Recognition of a ricin B lectin domain by a nanobody

The target was the ricin B lectin domain-containing protein of Tulosesus angulatus.

Target sequence: MGFNDPQVIKNIAFGNRVADLKADEINAPVIGWTFNGGANQQWTLEPEHGKEYKISTTADGNVVYVSSKDPAAGDNLTVGGESSVYTVQEYNGFYHLAPPNSISIDAEDGTILYWTLSNAANGTKITLKPANNTVNQLWALNAA

Starting nanobody, numbered sequentially along the chain: EVQLVESGGGLVQAGGSLRLSCVASGIIPSNNPLAWYRQPPGNERDWVATIHLELYLLADSVKGRFTVSRDNAKNTLYLQMNSLEPEDTATYYCWDVEREIWGQGTLVTVSS

Modelled complex:
Amino acid sequence: MGFNDPQVIKNIAFGNRVADLKADEINAPVIGWTFNGGANQQWTLEPEHGKEYKISTTADGNVVYVSSKDPAAGDNLTVGGESSVYTVQEYNGFYHLAPPNSISIDAEDGTILYWTLSNAANGTKITLKPANNTVNQLWALNAA
Amino acid sequence: EVQLVESGGGLVQAGGSLRLSCVASGIIPSNNPLAWYRQPPGNERDWVATIHLELYLLADSVKGRFTVSRDNAKNTLYLQMNSLEPEDTATYYCWDVEREIWGQGTLVTVSS
């Protein structure tokens, strides 16, 4: 599956909350925010291998990448010049987004980490959390 | 046209229970995420619960007291509300997350 156009990454639990780059600092967090169609809510998914993608947007005219370097539960998603490869795993028309080295379904009580939005409030940071069978770890990818 | 119709609201004393239903007219595919919201008097609509297939999430304020479920054969979304508190007083709305369609709401009043 390919994502040729920029994508809006919409959280399924809270409806009109999308992944948004808070554009005021170098290691700016990726947050949940009410959809407004702005460029900081449009994400380019650059294919790597299989279902793996680098995920980027623009900040002040520069391409910035989402990064999870040594991903751990509770980590925020931030953007910068360095990138990570994320697995975009389909679940019945929607997606889980997993950082590098977190996809192991064969591990005992395997700790797969997913992009998670824990709260509907604007400005809530998107974090990595263990798979917990909840809809706030599901995302729609809609062409902008 | 798909419409969502909520029912089951009413007056109940604190500590009581109610079960809300949301029936879809028309066909809603089983893979459509559905949610409950509530609007307390004079306030904005607040998210309560979302369900998609076997996955769900409840707001922290209702965890342990409310349960969300879905009967695909009846095209019906349910909210079981137990241990009701006066703060649960609100109009409860059903919401189709992808189509962005609201129901008309059902009023729940919890008296102290």
């Amino acid at each position: 599956m390919g994502f040729n156009d920029p994508q809006v990454i919409k959280n399924i639990a809270f409806g009109n909350r999308v992944a948004d780059l808070k554009a005021d600092e170098i290691n700016a967090p990726v947050i949940g925010w009410t959809f407004n169609g702005g460029a900081n809510q449009q994400w380019t998914l650059e294919p790597e291998h299989g279902k793996e993608y680098k995920i980027s947007t623009t900040a002040d005219g520069n391409v910035v990448y989402v990064s999870s370097k040594d991903p751990a539960a509770g980590d925020n998603l931030t953007v910068g010049g360095e990138s990570s490869v994320y697995t975009v795993q389909e679940y019945n028309g929607f997606y889980h987004l997993a950082p590098p080295n977190s996809i192991s379904i064969d591990a005992e009580d395997g700790t797969i980490l997913y992009w998670t939005l824990s709260n509907a409030a604007n400005g809530t940071k998107i974090t990595l959390k263990p798979a917990n069978n909840t809809v706030n770890q599901l995302w729609a990818l809609n062409a902008a | 046209e798909v419409q969502l119709v909520e029912s089951g609201g009413g007056l109940v004393q604190a500590g009581g229970s109610l079960r809300l239903s949301c029936v879809a007219s028309g066909i809603i595919p089983s893979n459509n995420p559905l949610a409950w919201y509530r609007q307390p008097p004079g306030n904005e609509r607040d998210w309560v619960a979302t369900i998609h297939l076997e996955l769900y999430l409840l707001a922290d304020s209702v965890k342990g007291r409310f349960t969300v479920s879905r009967d695909n054969a009846k095209n019906t979304l349910y909210l079981q509300m137990n241990s009701l508190e006066p703060e649960d007083t609100a109009t409860y709305y059903c919401w189709d997350v992808e189509r962005e369609i609201w129901g008309q709401g059902t009023l729940v009043t919890v008296s102290s």

All structures and outcomes here were computed rather than measured, so any statement about binding is a prediction.

The first design combined L55→F in the nanobody's CDR2 with W95→F in CDR3, and was inferior by the score. Leucine had rested against target Y91 and N133, and phenylalanine extended that contact to T134 and L138. Either aromatic residue at position 95 only grazed target G15. The contacts did not explain the setback, and the starting design remained the incumbent.

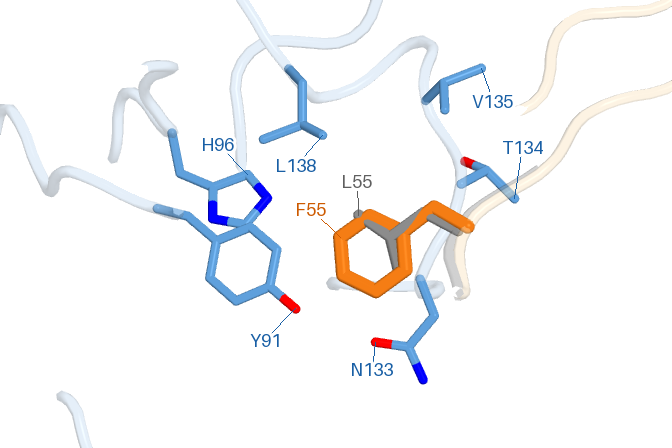
L55→F beside target Y91, N133, T134 and L138, with the old side chain gray, the new one orange and target residues blue. Here and below, any dashes link polar atoms that lie close in one sampled model; the text follows the consensus of the predictions, so the two can differ.

Two CDR2 mutations, T50→A and H52→L, gave a far inferior design with no reliable placement on the target. Threonine had hydrogen-bonded to the backbone of target A13 and packed against A13 and V135, while histidine had lain against target F94 and L138. Alanine lacks threonine's hydroxyl and fills less space, a plausible liability, although the two mutations could not be judged separately.

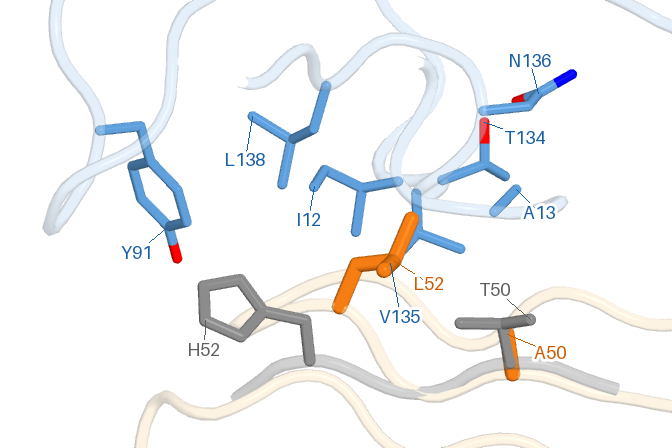
T50→A and H52→L, superimposed on the earlier pose, near target I12, A13, V135 and L138.

With P33→D in CDR1, T50→I and V97→P in CDR3, the design was inferior by the score and adopted a different pose. Aspartate formed a salt bridge with target K10, but proline's packing on target I12 and F94 was gone. Isoleucine touched target I12 and V135 without the hydrogen bond to A13. Residue 97 gave up its backbone hydrogen bond to target K10 and moved from I12 to F14 and G15. The new salt bridge apparently did not repay these losses.

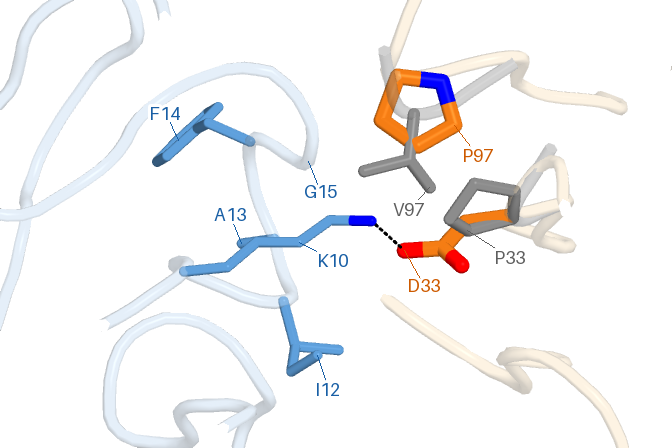
V97→P and P33→D near target K10, I12, F14 and G15, with the old binder superimposed on the new pose.

The score rated Y56→A, in CDR2, far inferior. Tyrosine had only brushed target N133, T134 and V135, and alanine brushed T134. The larger effects lay elsewhere: binder L53 and E54 lost their packing and hydrogen bond, respectively, with target Y91, and binder V97 left target I12. Binder Y37 did gain a hydrogen bond to the backbone of target G15. The tyrosine may have supported the loop conformation that positioned its neighbors.

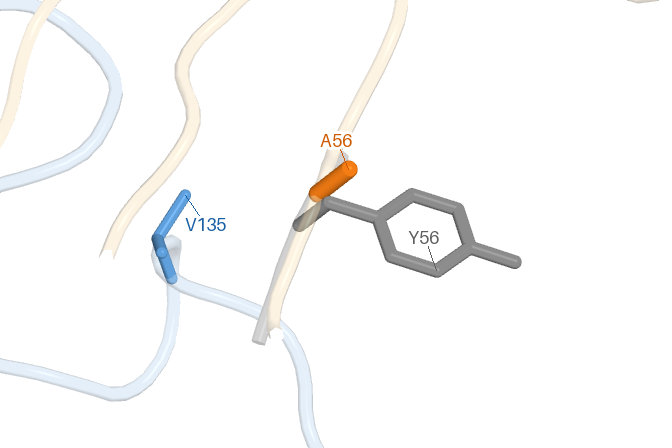
Y56→A near target V135.

N31→V in CDR1 was also far inferior, and no dependable pose emerged. Asparagine had made only glancing contact with target N92 and F94, too little to explain the result. Its polar amide or its backbone flexibility may have mattered, since the β-branched valine offers neither to the same degree.

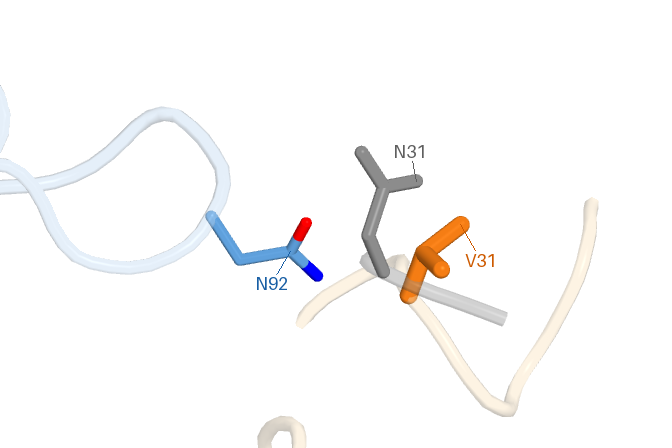
N31→V, superimposed on the earlier pose, near target N92.

A design carrying L53→H and L55→F in CDR2 and V97→N proved far inferior by the score and could not be placed with confidence. The leucines had flanked target Y91, also reaching N92 and N133, and the valine had covered target I12. Making two of these side chains polar may have spoiled the packing, but no single mutation could be blamed.

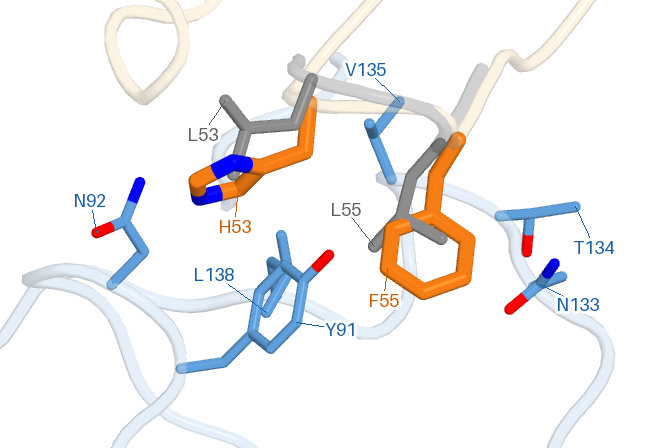
L53→H and L55→F, superimposed on the earlier pose, near target Y91, N92 and N133.

The combination of L55→F, W95→F and E98→M in CDR3 was superior by the score. The two phenylalanines made the same contacts as in the first design, so the comparison singled out E98→M as the helpful mutation in this setting. Glutamate had lain against target F94; methionine kept that contact and reached A140, while binder H52 gained packing on target I12. A flexible, uncharged side chain probably suited this nonpolar patch better than a carboxylate, which is costly to remove from water. The design became the incumbent, carrying all three mutations forward.

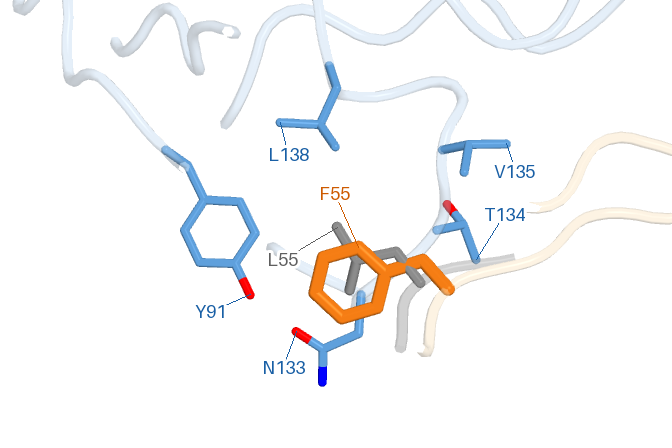
L55→F beside target Y91, N133, T134 and L138.

Introducing Y56→M and L57→V in CDR2 together with M98→W produced a far inferior design, whose pose was uncertain. Leucine had packed on target F14, T134 and N136, which the shorter valine may have struggled to span. The design also removed the tyrosine implicated in loop support and placed a rigid indole where methionine had met target F94 and A140. Any of these could have contributed.

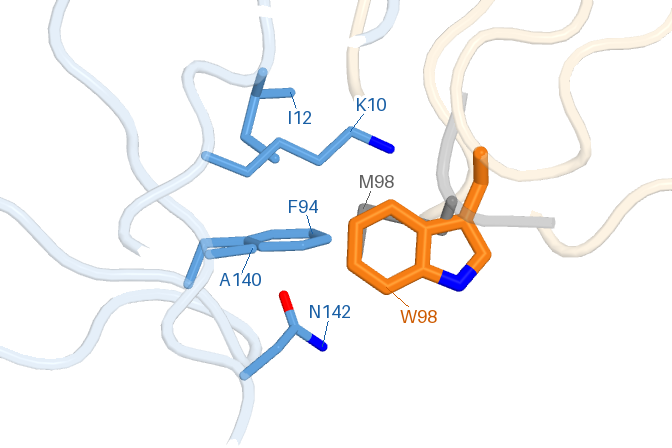
M98→W near target K10, I12, F94 and A140.

On its own, T50→L was far inferior by the score and left no credible pose. Leucine could not reproduce threonine's side-chain hydrogen bonding and needed more room beside target A13 and V135. Alanine and isoleucine had also appeared in inferior designs, suggesting that this site called for a small polar residue rather than a hydrocarbon side chain.

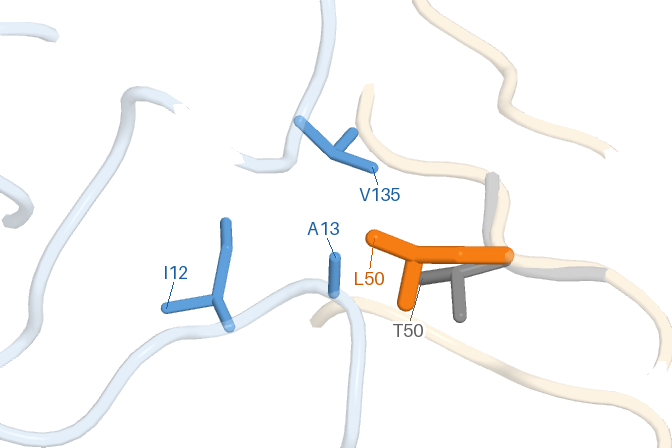
T50→L, superimposed on the earlier pose, near target I12, A13 and V135.

The pair L57→Y and V97→H scored as far inferior, again without a trustworthy arrangement of the two proteins. Both mutations replaced aliphatic side chains with larger, more polar rings, one by target F14, T134 and N136 and the other by target I12. Crowding was a possible cause at either site.

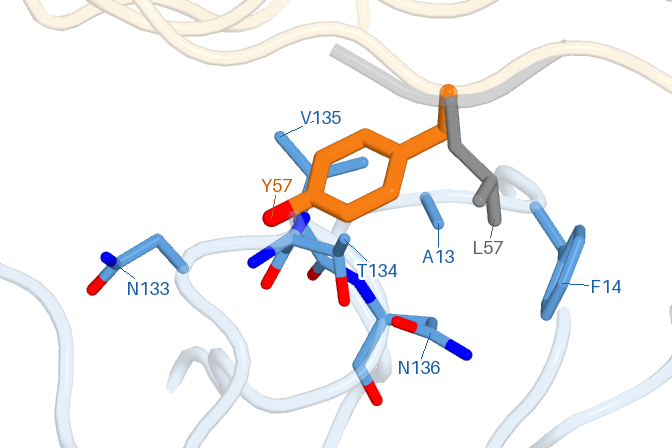
L57→Y, superimposed on the earlier pose, near target F14, T134 and N136.

P33→M yielded a far inferior design for which no firm pose was predicted. Proline had packed on target I12 and F94. Because methionine is also nonpolar, hydrophobicity alone was evidently insufficient, and proline's compact ring or its restraint of the CDR1 backbone probably mattered.

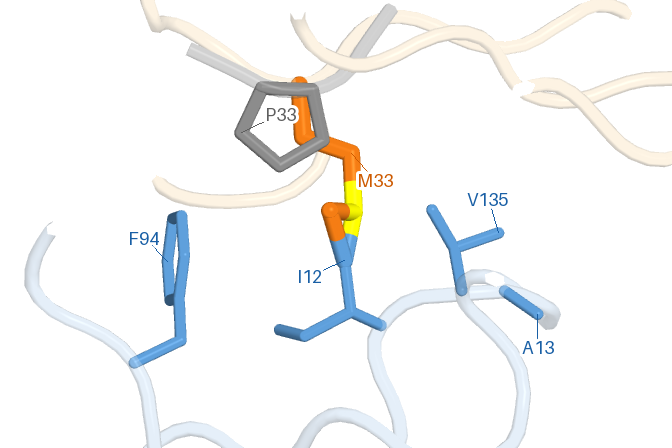
P33→M near target I12, A13, F94 and V135.

By the score, F55→S with M98→W was far inferior to the incumbent. Serine hydrogen-bonded to target N133 but surrendered phenylalanine's packing on Y91, T134 and L138, and binder E54 lost its hydrogen bond to target Y91. Tryptophan touched the same target residues as methionine, F94 and A140. The loss of nonpolar cover around target Y91 offered a likely explanation, though tryptophan's bulk could not be excluded.

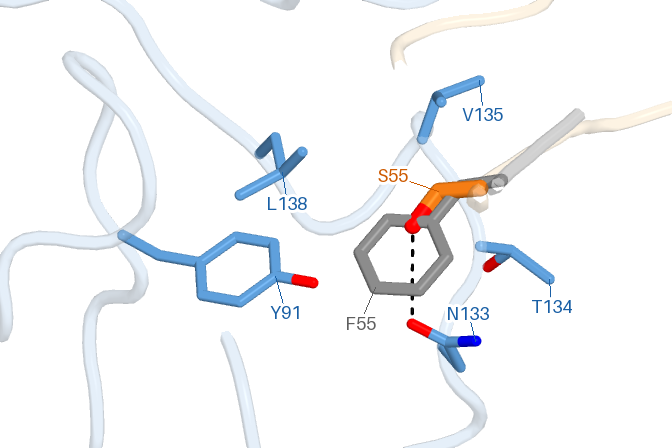
F55→S beside target Y91, N133, T134 and L138.

The CDR1 mutation N32→T was superior by the score, and this design became the incumbent. Neither asparagine nor threonine touched the target consistently, so direct contacts did not explain the gain. An effect on the loop between binder N31 and P33, both sensitive to mutation, was conceivable.

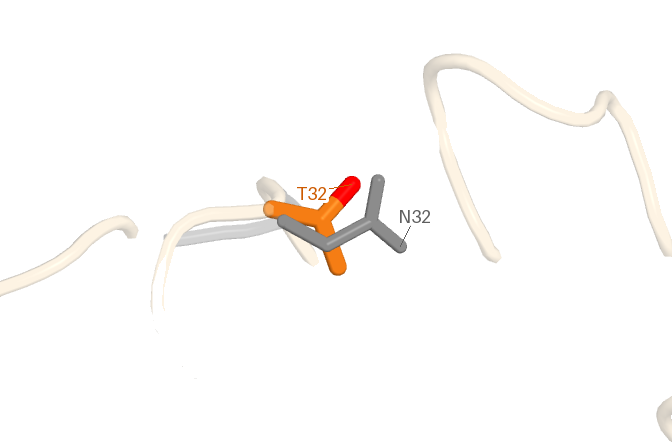
N32→T, with no target residue close enough to be drawn.

Together, P33→I, L57→W and V97→E were far inferior, and the pose shifted. Isoleucine added target V135 to proline's partners, tryptophan added A13 and V135 to leucine's, and glutamate lay on target F94 where valine had covered I12. Binder W47 and H52 picked up packing on target G15 and V135, respectively. However, framework residues Y37 and W47 lost their hydrogen bonds to the backbone of target F14 and A13, and binder T50 left target V135. The added bulk seemed to buy packing at the expense of well-aligned hydrogen bonds.

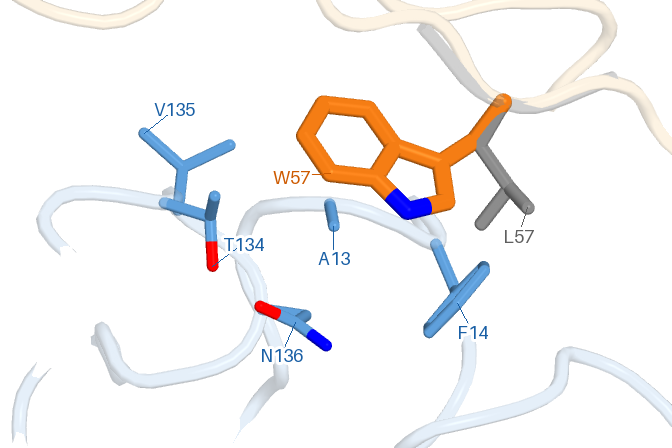
L57→W near target A13, F14, T134, V135 and N136, with the old binder superimposed on the new pose.

H52→M with the reversion F55→L was superior by the score and displaced the incumbent. Methionine retained histidine's packing on target I12 and F94 and reached Y91, while leucine drew back to target Y91 and N133. Binder N31 gained a hydrogen bond to the backbone of target N92, binder F95 settled against target G15, and binder Y37 switched its hydrogen bond from the backbone of target F14 to that of G15. A pliable side chain and a smaller neighbor may have allowed closer seating, but neither mutation could be credited alone.

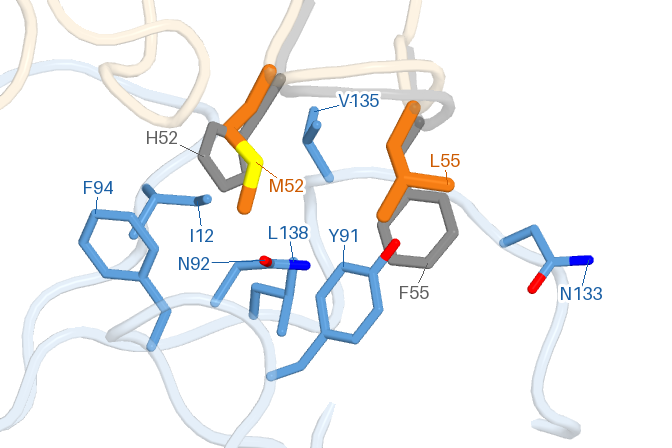
H52→M and F55→L near target I12, Y91, F94 and N133.

This design was the best overall, far superior to the start by the score, and its interface was predicted with confidence. It retained N32→T, H52→M, W95→F and E98→M.

Final sequence: EVQLVESGGGLVQAGGSLRLSCVASGIIPSNTPLAWYRQPPGNERDWVATIMLELYLLADSVKGRFTVSRDNAKNTLYLQMNSLEPEDTATYYCFDVMREIWGQGTLVTVSS

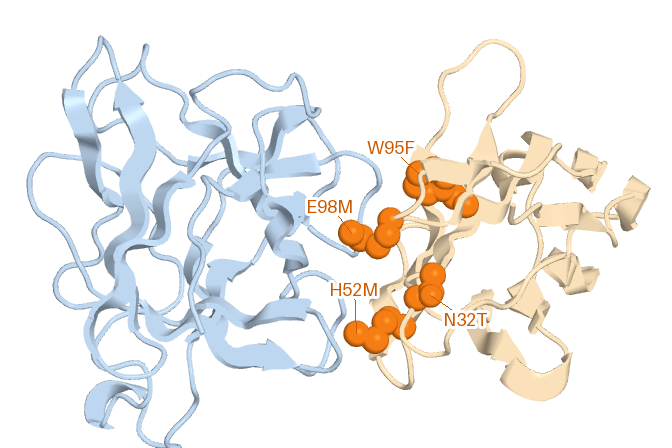
The final complex, with the target pale blue, the binder pale orange and side chains that differ from the start as orange spheres.

The predictions favored a binder that covered the target's nonpolar patch at I12, Y91, F94 and A140 with compact or flexible hydrophobic residues: P33, M52, V97 and M98. Binder leucines at 53, 55 and 57 continued the packing over target N92, Y91, N133, T134 and N136. Around this surface, binder T50 and W47 hydrogen-bonded to the backbone of target A13, Y37 to that of G15 and N31 to that of N92. Binder E54 hydrogen-bonded to target Y91, while binder E100 and the backbone of V97 engaged target K10.

The predictions also favored keeping binder Y56 and T32, despite little or no direct contact. They disfavored a nonpolar residue at binder position 50, replacement of P33, and loss of N31 or Y56. Less certainly, because these mutations came in groups, they disfavored large rings at 57 and 98 and polar residues at 53, 55 and 97. Additional packing was not favored when it came with the loss of hydrogen bonds to the target backbone.